# Side-chain recognition between a minibinder and a Marinifilum metallo-hydrolase

The target is an MBL fold metallo-hydrolase from Marinifilum. Its site is a surface of helices and loops where exposed hydrophobic side chains lie among polar and often acidic ones. A 93-residue minibinder meets it with strands and loops.

Target sequence: MEIYNIETGNFMCDGGAMFSVVPKVMWSRKYPSNEDNYCNCAMRSMLVVDGDRKILIDNGTGDKQSEEFFKHQHLNGDANMLDSLMNAGFSADDITDVVFTHLHFDHCGGAVKWNADKSGYELVFKHAQHWVSKQQWENYLNPNIRESDAFFDENIMPIKEAGKLNLVENEGELFPNFKVKIFEGHTPGLMIPVINCNGQEVVFAGDFIPTAANVPVKWLASYDLNPTASLAEKQEFLAEAVEKNAILFFQHDITTECCSLIKTERGVKVDKCFPLSDIK

Starting binder sequence: MKFRFVPFRVKAVKEEGGVRIELDGEASVFIDEDNNLYARARDPLAINQERVRIRLSEDEAEEVFEMSKEEIRELAAELLREKGYEVESLELI

Backbone model:
């Protein structure tokens, strides 16, 4: 099995949105911000290559929304999803499976593009099956008013219409060496891949734990729809993860790709930070 | 599997209590496998948006599945007018 970091670009968001009720004097020691209180955030995807399977986990924003919308996201950086795939030695046509952690725009938007004259939409991953939790699909169809702003029909409906969208009902093994956990705190049915990479457990933390600074149980993003559920889920997950010597892969951390975990008297914490390429 | 999705560019306006409300962005109509008709319209930041969900009978769902894209556009325009909008444009994508 081989795993690759696939950068898709960066966006900025408010430090209060990243760290909720944690005071700025505390979180600013753990994560950089600018003078306007913006935190820069990566949109990392992961490519998992296991025999004939080429599984891409999330895929950034794409390009289908208005300039006004993207301006407010403060898109930045030089990364492009297709260039990142090419640098790993793969094209979009090589992808066999796309796994969506959820359907917020910054996770699923790169799977559909405009056709050449902008008269319609095309699938970016023409040969792939696409996977999302049933709970997230139901939430997408009938979202609460807080999440409706994060959902765009043009990002997912062309995939459904093409018959290329599959709904995952339960936690467990989705593919050989590729399990999913399903959480409710961030969004109903957040699907988190847990990968056995040659005997090393690697967790695509996604929006479950978006940065290394969010590893402490109480350090939640304000985006979480159900923070009581998030607290319970993080506490249970981290207790198990440290005992398994799991590595966390951070989708949104601007500087830290991976960390190991250590148990302390004050709870589970970040131990060592390193790039995904150090996992062999 | 019967699933249909028809996207549009929308420009529509209404006045409500002396306030001008504009939709200048995206719209869509789709029908799921459970015969729910969805019609949605939003501006770029979703400050203004409209959402409609209608449970169709089997006969009604078959009728909508057989509509042309142009007929579905007229259905979308009618739903917007029912919400009080003057539809300036509704263009198929």
């Amino acid at each position: 099995m081989e795993i690759y970091n696939i950068e898709t670009g960066n966006f900025m968001c408010d430090g209060g949105a990243m760290f909720s009720v944690v005071p700025k004097v505390m979180w600013s020691r753990k994560y950089p911000s600018n003078e306007d209180n913006y935190c820069n955030c990566a949109m990392r995807s992961m490519l998992v290559v296991d025999g004939d399977r080429k599984i891409l986990i999330d895929n950034g924003t794409g390009d289908k929304q208005s300039e006004e919308f993207f301006k407010h996201q403060h898109l930045n950086g030089d990364a492009n999803m297709l260039d990142s795939l090419m640098n790993a030695g793969f094209s979009a046509d090589d992808i066999t499976d796309v796994v969506f952690t959820h359907l917020h725009f910054d996770h699923c938007g790169g799977a559909v593009k405009w056709n050449a004259d902008k008269s319609g939409y095309e699938l970016v991953f023409k040969h792939a099956q696409h996977w999302v939790s049933k709970q997230q699909w139901e939430n997408y169809l009938n979202p609460n008013i807080r999440e409706s702003d994060a959902f765009f029909d043009e990002n997912i409906m062309p995939i459904k219409e093409a018959g290329k969208l599959n709904l995952v009902e339960n936690e467990g093994e989705l593919f050989p060496n590729f399990k999913v956990k399903i959480f409710e705190g961030h969004t109903p049915g957040l699907m988190i891949p847990v990968i056995n990479c040659n005997g090393q457990e690697v967790v695509f933390a996604g929006d479950f734990i978006p940065t290394a600074a969010n590893v402490p149980v109480k350090w939640l993003a304000s985006y979480d729809l159900n923070p009581t559920a998030s607290l319970a889920e993080k506490q249970e997950f981290l207790a198990e993860a440290v005992e398994k010597n799991a590595i966390l892969f951070f989708q949104h951390d601007i500087t830290t790709e991976c960390c190991s975990l250590i148990k302390t008297e004050r709870g589970v914490k970040v131990d060592k930070c390193f790039p995904l390429s150090d996992i062999k | 599997m019967k699933f249909r999705f028809v996207p549009f560019r929308v420009k529509a306006v209404k006045e409500e209590g002396g306030v001008r409300i504009e939709l200048d962005g995206e719209a869509s109509v789709f029908i799921d496998e459970d015969n729910n008709l969805y019609a949605r319209a939003r501006d770029p930041l979703a400050i203004n948006q409209e959402r409609v969900r209608i449970r169709l009978s089997e006969d009604e769902a078959e009728e909508v599945f057989e509509m042309s894209k142009e007929e579905i556009r007229e259905l979308a325009a009618e739903l917007l007018r029912e919400k009080g909008y003057e539809v300036e444009s509704l263009e198929l994508i």

All structures and outcomes described here are computed predictions, not experimental measurements. Each variant makes one substitution in the template, the best design up to that point.

1. Binder Pro44 to Gln. The loop proline rests against target Ser66 and Glu68. The variant is a better predicted binder and becomes the template. Gln44 leaves Glu68 but stays against Ser66 and hydrogen-bonds to it through its own backbone, while binder Arg42 trades a bond to the backbone of target Phe151 for a salt bridge with Glu154. Proline lacks an amide hydrogen, so its removal may be what permits the bond to Ser66.

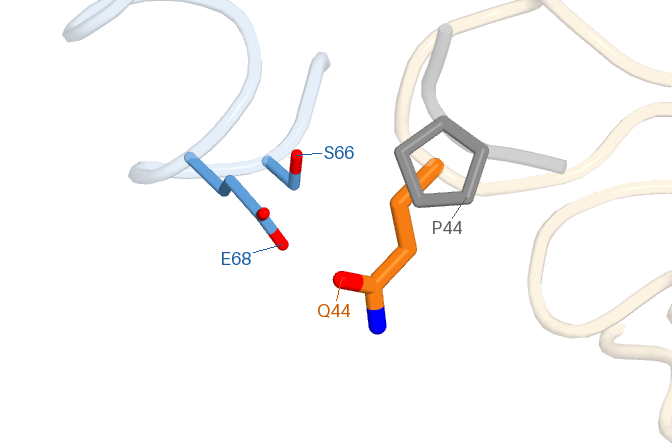
Pro44 to Gln beside target Ser66 and Glu68, with the old side chain gray, the new one orange and target residues blue. Each close-up shows one of several predicted models, with close polar atoms joined by dashes; the text follows the consensus of the predictions, so the two can differ.

2. Binder Gln49 to Asn. This strand glutamine touches and hydrogen-bonds to target Ser148. The substitution is predicted to be deleterious, and Gln49 stays. Asn49 bonds to target Asp149 instead, suggesting that an amide one methylene shorter cannot reach the serine.

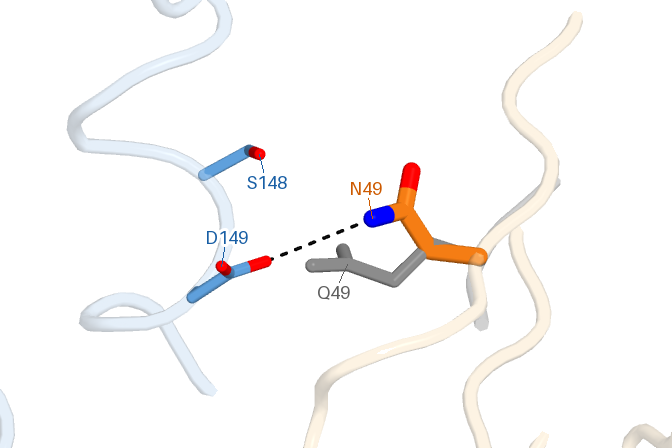
Gln49 to Asn, with target Ser148 and Asp149.

3. Binder Arg51 to Glu. On the same strand, the arginine lies against target Pro143 and hydrogen-bonds to the backbone of Ser148. The result is a far poorer predicted binder and is set aside. Glu51 loses both contacts and only grazes target Leu141. A shorter, negative side chain probably suits this acidic site badly.

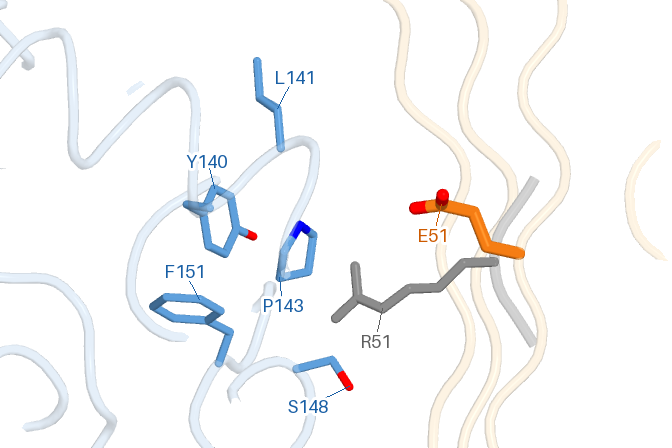
Arg51 to Glu, with target Leu141, Pro143 and Ser148.

4. Binder Gln44 to Leu. The glutamine contacts target Ser66 and bonds to it through the binder backbone. Leucine is predicted to be deleterious and is not kept. It still touches Ser66, but the hydrogen bond disappears. Removing proline thus seems insufficient unless the replacement also supports the loop geometry for that bond.

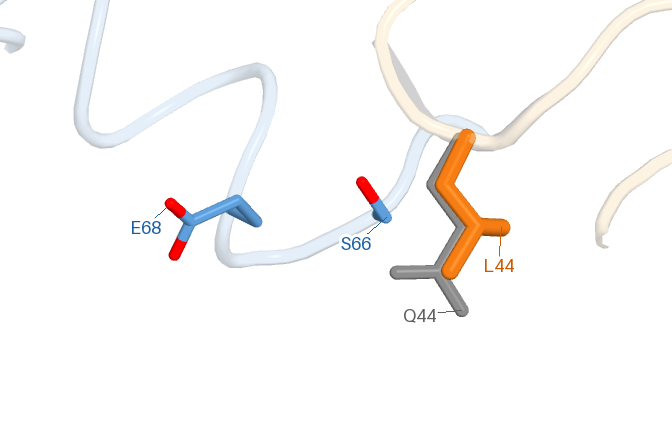
Gln44 to Leu, with target Ser66 and Glu68.

5. Binder Arg40 to His. This strand arginine leans on target Leu141, hydrogen-bonds to the backbones of Tyr140 and Leu141, and forms a salt bridge with Asp153. The substitution is predicted to be beneficial and joins Gln44 in the template. His40 gives up those interactions to sit against Asp153 and hydrogen-bond to it. Binder Gln49 gains a bond to target Asp149, and binder Arg51 settles against target Ser148. The compact ring may let the neighboring strand seat more closely.

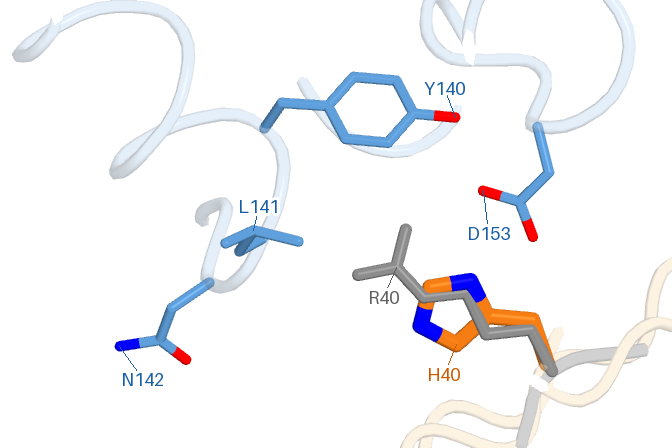
Arg40 to His, with target Tyr140, Leu141 and Asp153.

6. Binder Arg51 to Tyr. The arginine now lies against target Pro143 and Ser148. Tyrosine gives a poorer predicted binder, so the template stands. The ring keeps both contacts, but binder Leu45 parts from target Phe69, and binder Gln49 loses its bond to target Asp149. The missing positive charge may matter, although Arg51 shows no salt bridge.

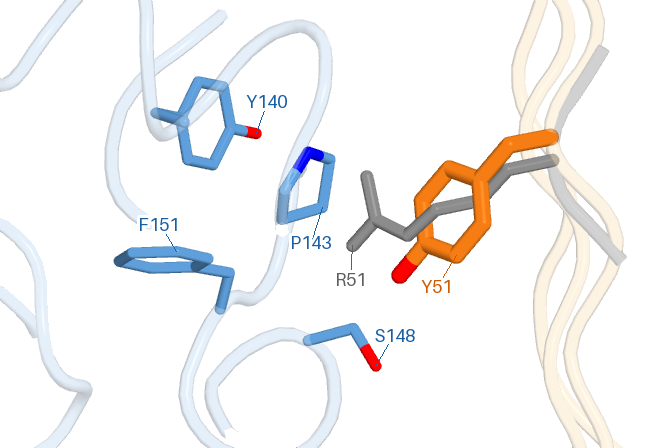
Arg51 to Tyr, with target Pro143 and Ser148.

7. Binder Phe5 to Tyr. This strand residue nestles among target Tyr121, Asp153, Met157 and Pro158, with its backbone bonded to Glu161. The change is predicted to be neutral and is not adopted. Tyr5 preserves all of these except the Tyr121 contact. Its hydroxyl finds no hydrogen-bond partner on the target, which may be why it adds nothing.

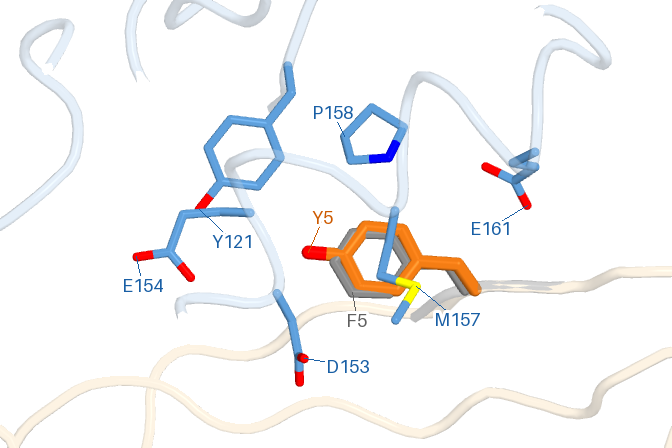
Phe5 to Tyr, with target Tyr121, Asp153, Met157, Pro158 and Glu161.

8. Binder Gln44 to Lys. The glutamine has its contact and backbone hydrogen bond with target Ser66. Predicted binding is about the same, and Gln44 remains. Lys44 keeps both interactions. Taken with proline and leucine, this suggests that the backbone bond matters more than the group at the side chain's tip.

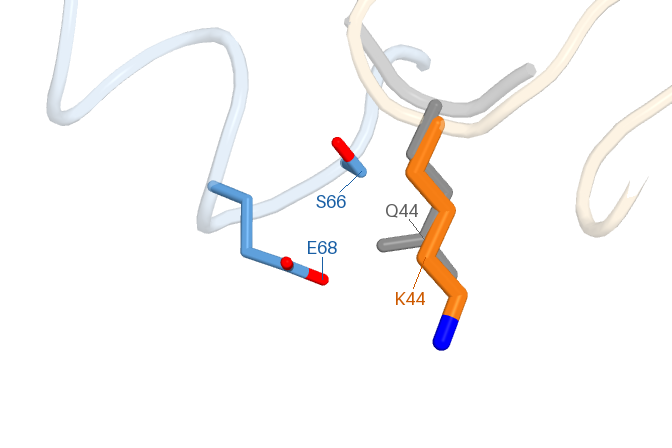
Gln44 to Lys, with target Ser66 and Glu68.

9. Binder Gln49 to Asn, now alongside His40. Here the glutamine touches target Ser148 and hydrogen-bonds to both Ser148 and Asp149. The variant is again a poorer predicted binder and is dropped. Asn49 holds only the Asp149 bond, which supports the idea that reaching Ser148 is important.

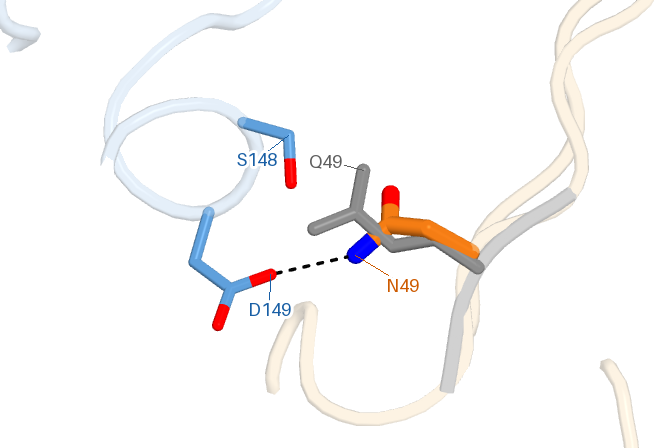
Gln49 to Asn in the His40 template, with target Ser148 and Asp149.

10. Binder Arg42 to Ala. This strand arginine rests on target Phe152 and pairs with Glu154. Truncation is predicted to be deleterious, and Arg42 is retained. Ala42 makes no lasting contact with the target, and several contacts elsewhere lapse. Lost packing and lost charge pairing could both contribute, but this variant cannot separate them.

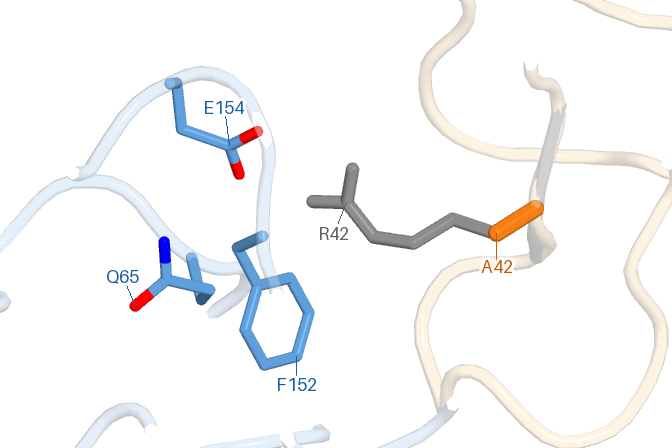
Arg42 to Ala, with target Gln65, Phe152 and Glu154.

11. Binder Ile93 to Leu. The C-terminal isoleucine touches target Trp114 and Tyr121. The exchange is predicted to be neutral, leaving the template unchanged. Leu93 meets both rings and also target Ser119, so either aliphatic shape appears adequate for this aromatic patch.

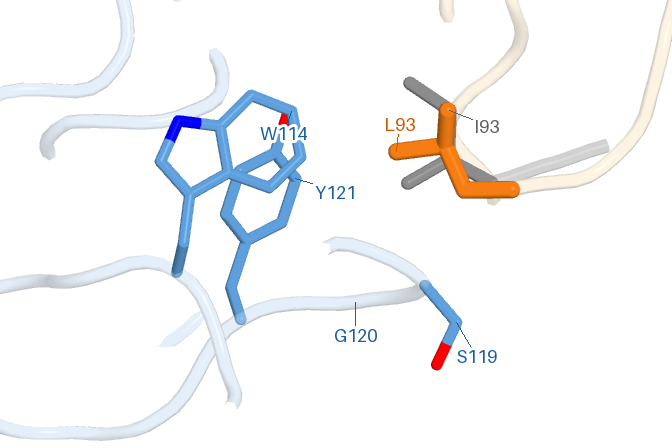
Ile93 to Leu, with target Trp114, Ser119 and Tyr121.

12. Binder Phe5 to Trp. The phenylalanine contacts target Tyr121, Asp153, Met157 and Pro158, and its backbone bonds to Glu161. The variant is neither a better nor a poorer predicted binder, and Phe5 stays. Trp5 keeps all of these and extends to target Glu154. There seems to be room for a larger ring but no reward for it.

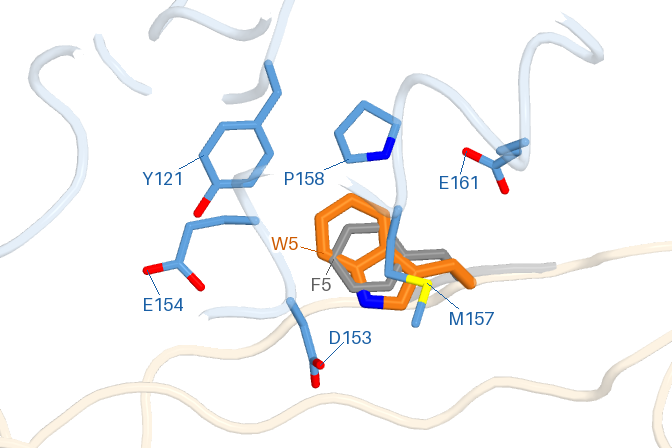
Phe5 to Trp, with target Tyr121, Asp153, Glu154, Met157 and Pro158.

13. Binder Arg51 to Gln. The arginine spans target Pro143 and Ser148. Glutamine is predicted to be deleterious and is not carried forward. It touches only Pro143, and binder Gln49 loses its bond to target Asp149. Polarity alone apparently cannot replace arginine's length and charge.

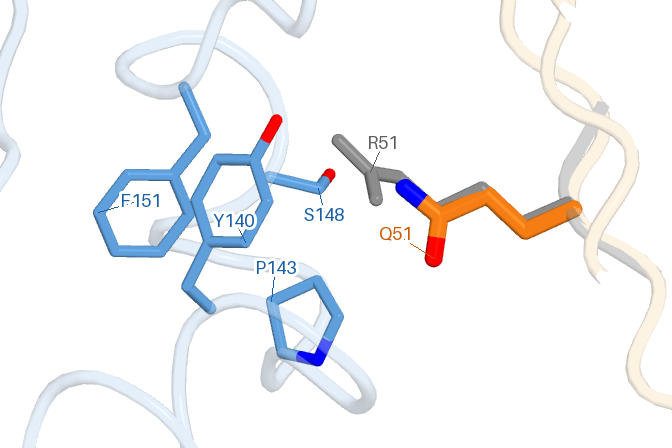
Arg51 to Gln, with target Pro143 and Ser148.

14. Binder Phe3 to His. This loop phenylalanine lies across target Met157, Lys160 and Glu161. A poorer predicted binder results, so Phe3 is kept. His3 touches only Lys160. The smaller, more polar ring probably covers the methionine and the rest of this helical surface less well.

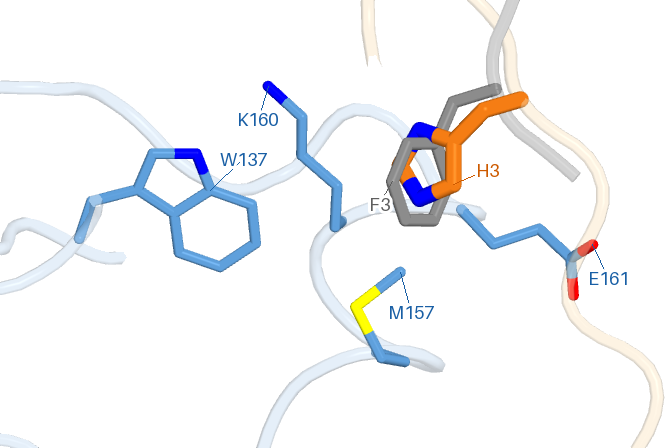
Phe3 to His, with target Met157, Lys160 and Glu161.

15. Binder Arg51 to Phe. The arginine's partners are target Pro143 and Ser148. The substitution is predicted to be deleterious, and Arg51 stays. Like tyrosine, Phe51 keeps both contacts, while the bond from binder Gln49 to target Asp149 is lost. Filling the space appears insufficient, again pointing to arginine's charge or its influence on its neighbors.

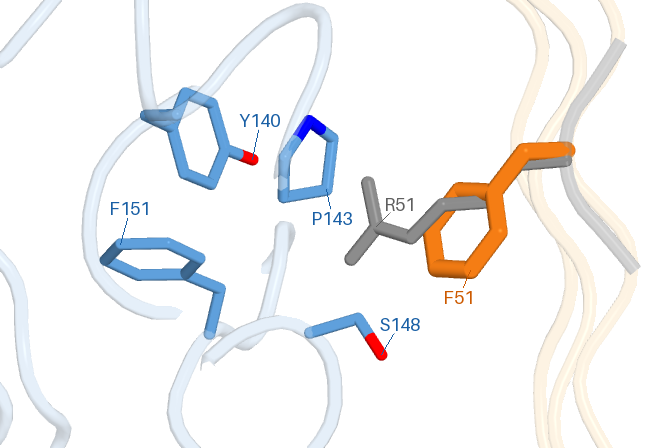
Arg51 to Phe, with target Pro143 and Ser148.

The best design overall combines Pro44 to Gln with Arg40 to His. It is a far better predicted binder than the starting design, and its interface is modelled with confidence.

Final binder sequence: MKFRFVPFRVKAVKEEGGVRIELDGEASVFIDEDNNLYAHARDQLAINQERVRIRLSEDEAEEVFEMSKEEIRELAAELLREKGYEVESLELI

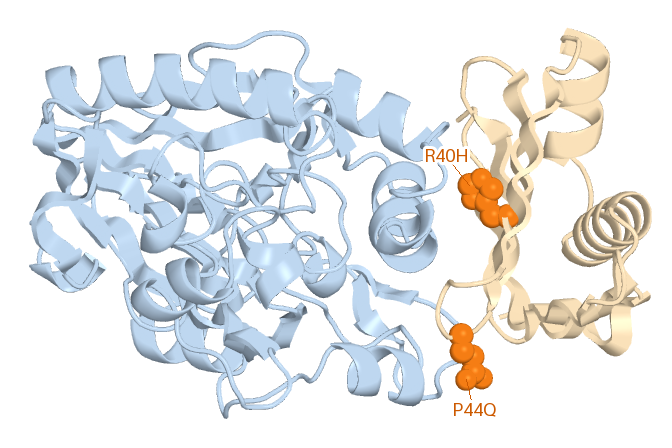
The final complex, with the target pale blue, the binder pale orange and the substituted side chains His40 and Gln44 as orange spheres.

Against this target, the predictions favor hydrophobic cover combined with well-placed polar groups. Binder Phe3 and Phe5 cover the helix around target Met157. Position 3 prefers phenylalanine to histidine, whereas position 5 accepts phenylalanine, tyrosine or tryptophan. Either isoleucine or leucine at binder position 93 serves target Trp114 and Tyr121. Binder Phe30 and Tyr38 on target Leu141, binder Leu45 on target Phe69, and binder Glu33 paired with target Lys160 also belong to the interface, though none is tested by substitution.

Among the binder's polar positions, the predictions favor histidine at 40 against target Asp153, arginine at 42 against Phe152 and Glu154, and glutamine or lysine at 44 with a backbone bond to Ser66. They also favor glutamine at 49, long enough to reach target Ser148, and arginine at 51 beside Pro143. They disfavor proline or leucine at 44, shortening at 42 or 49, and every tested replacement of Arg51, most of all the charge reversal to glutamate.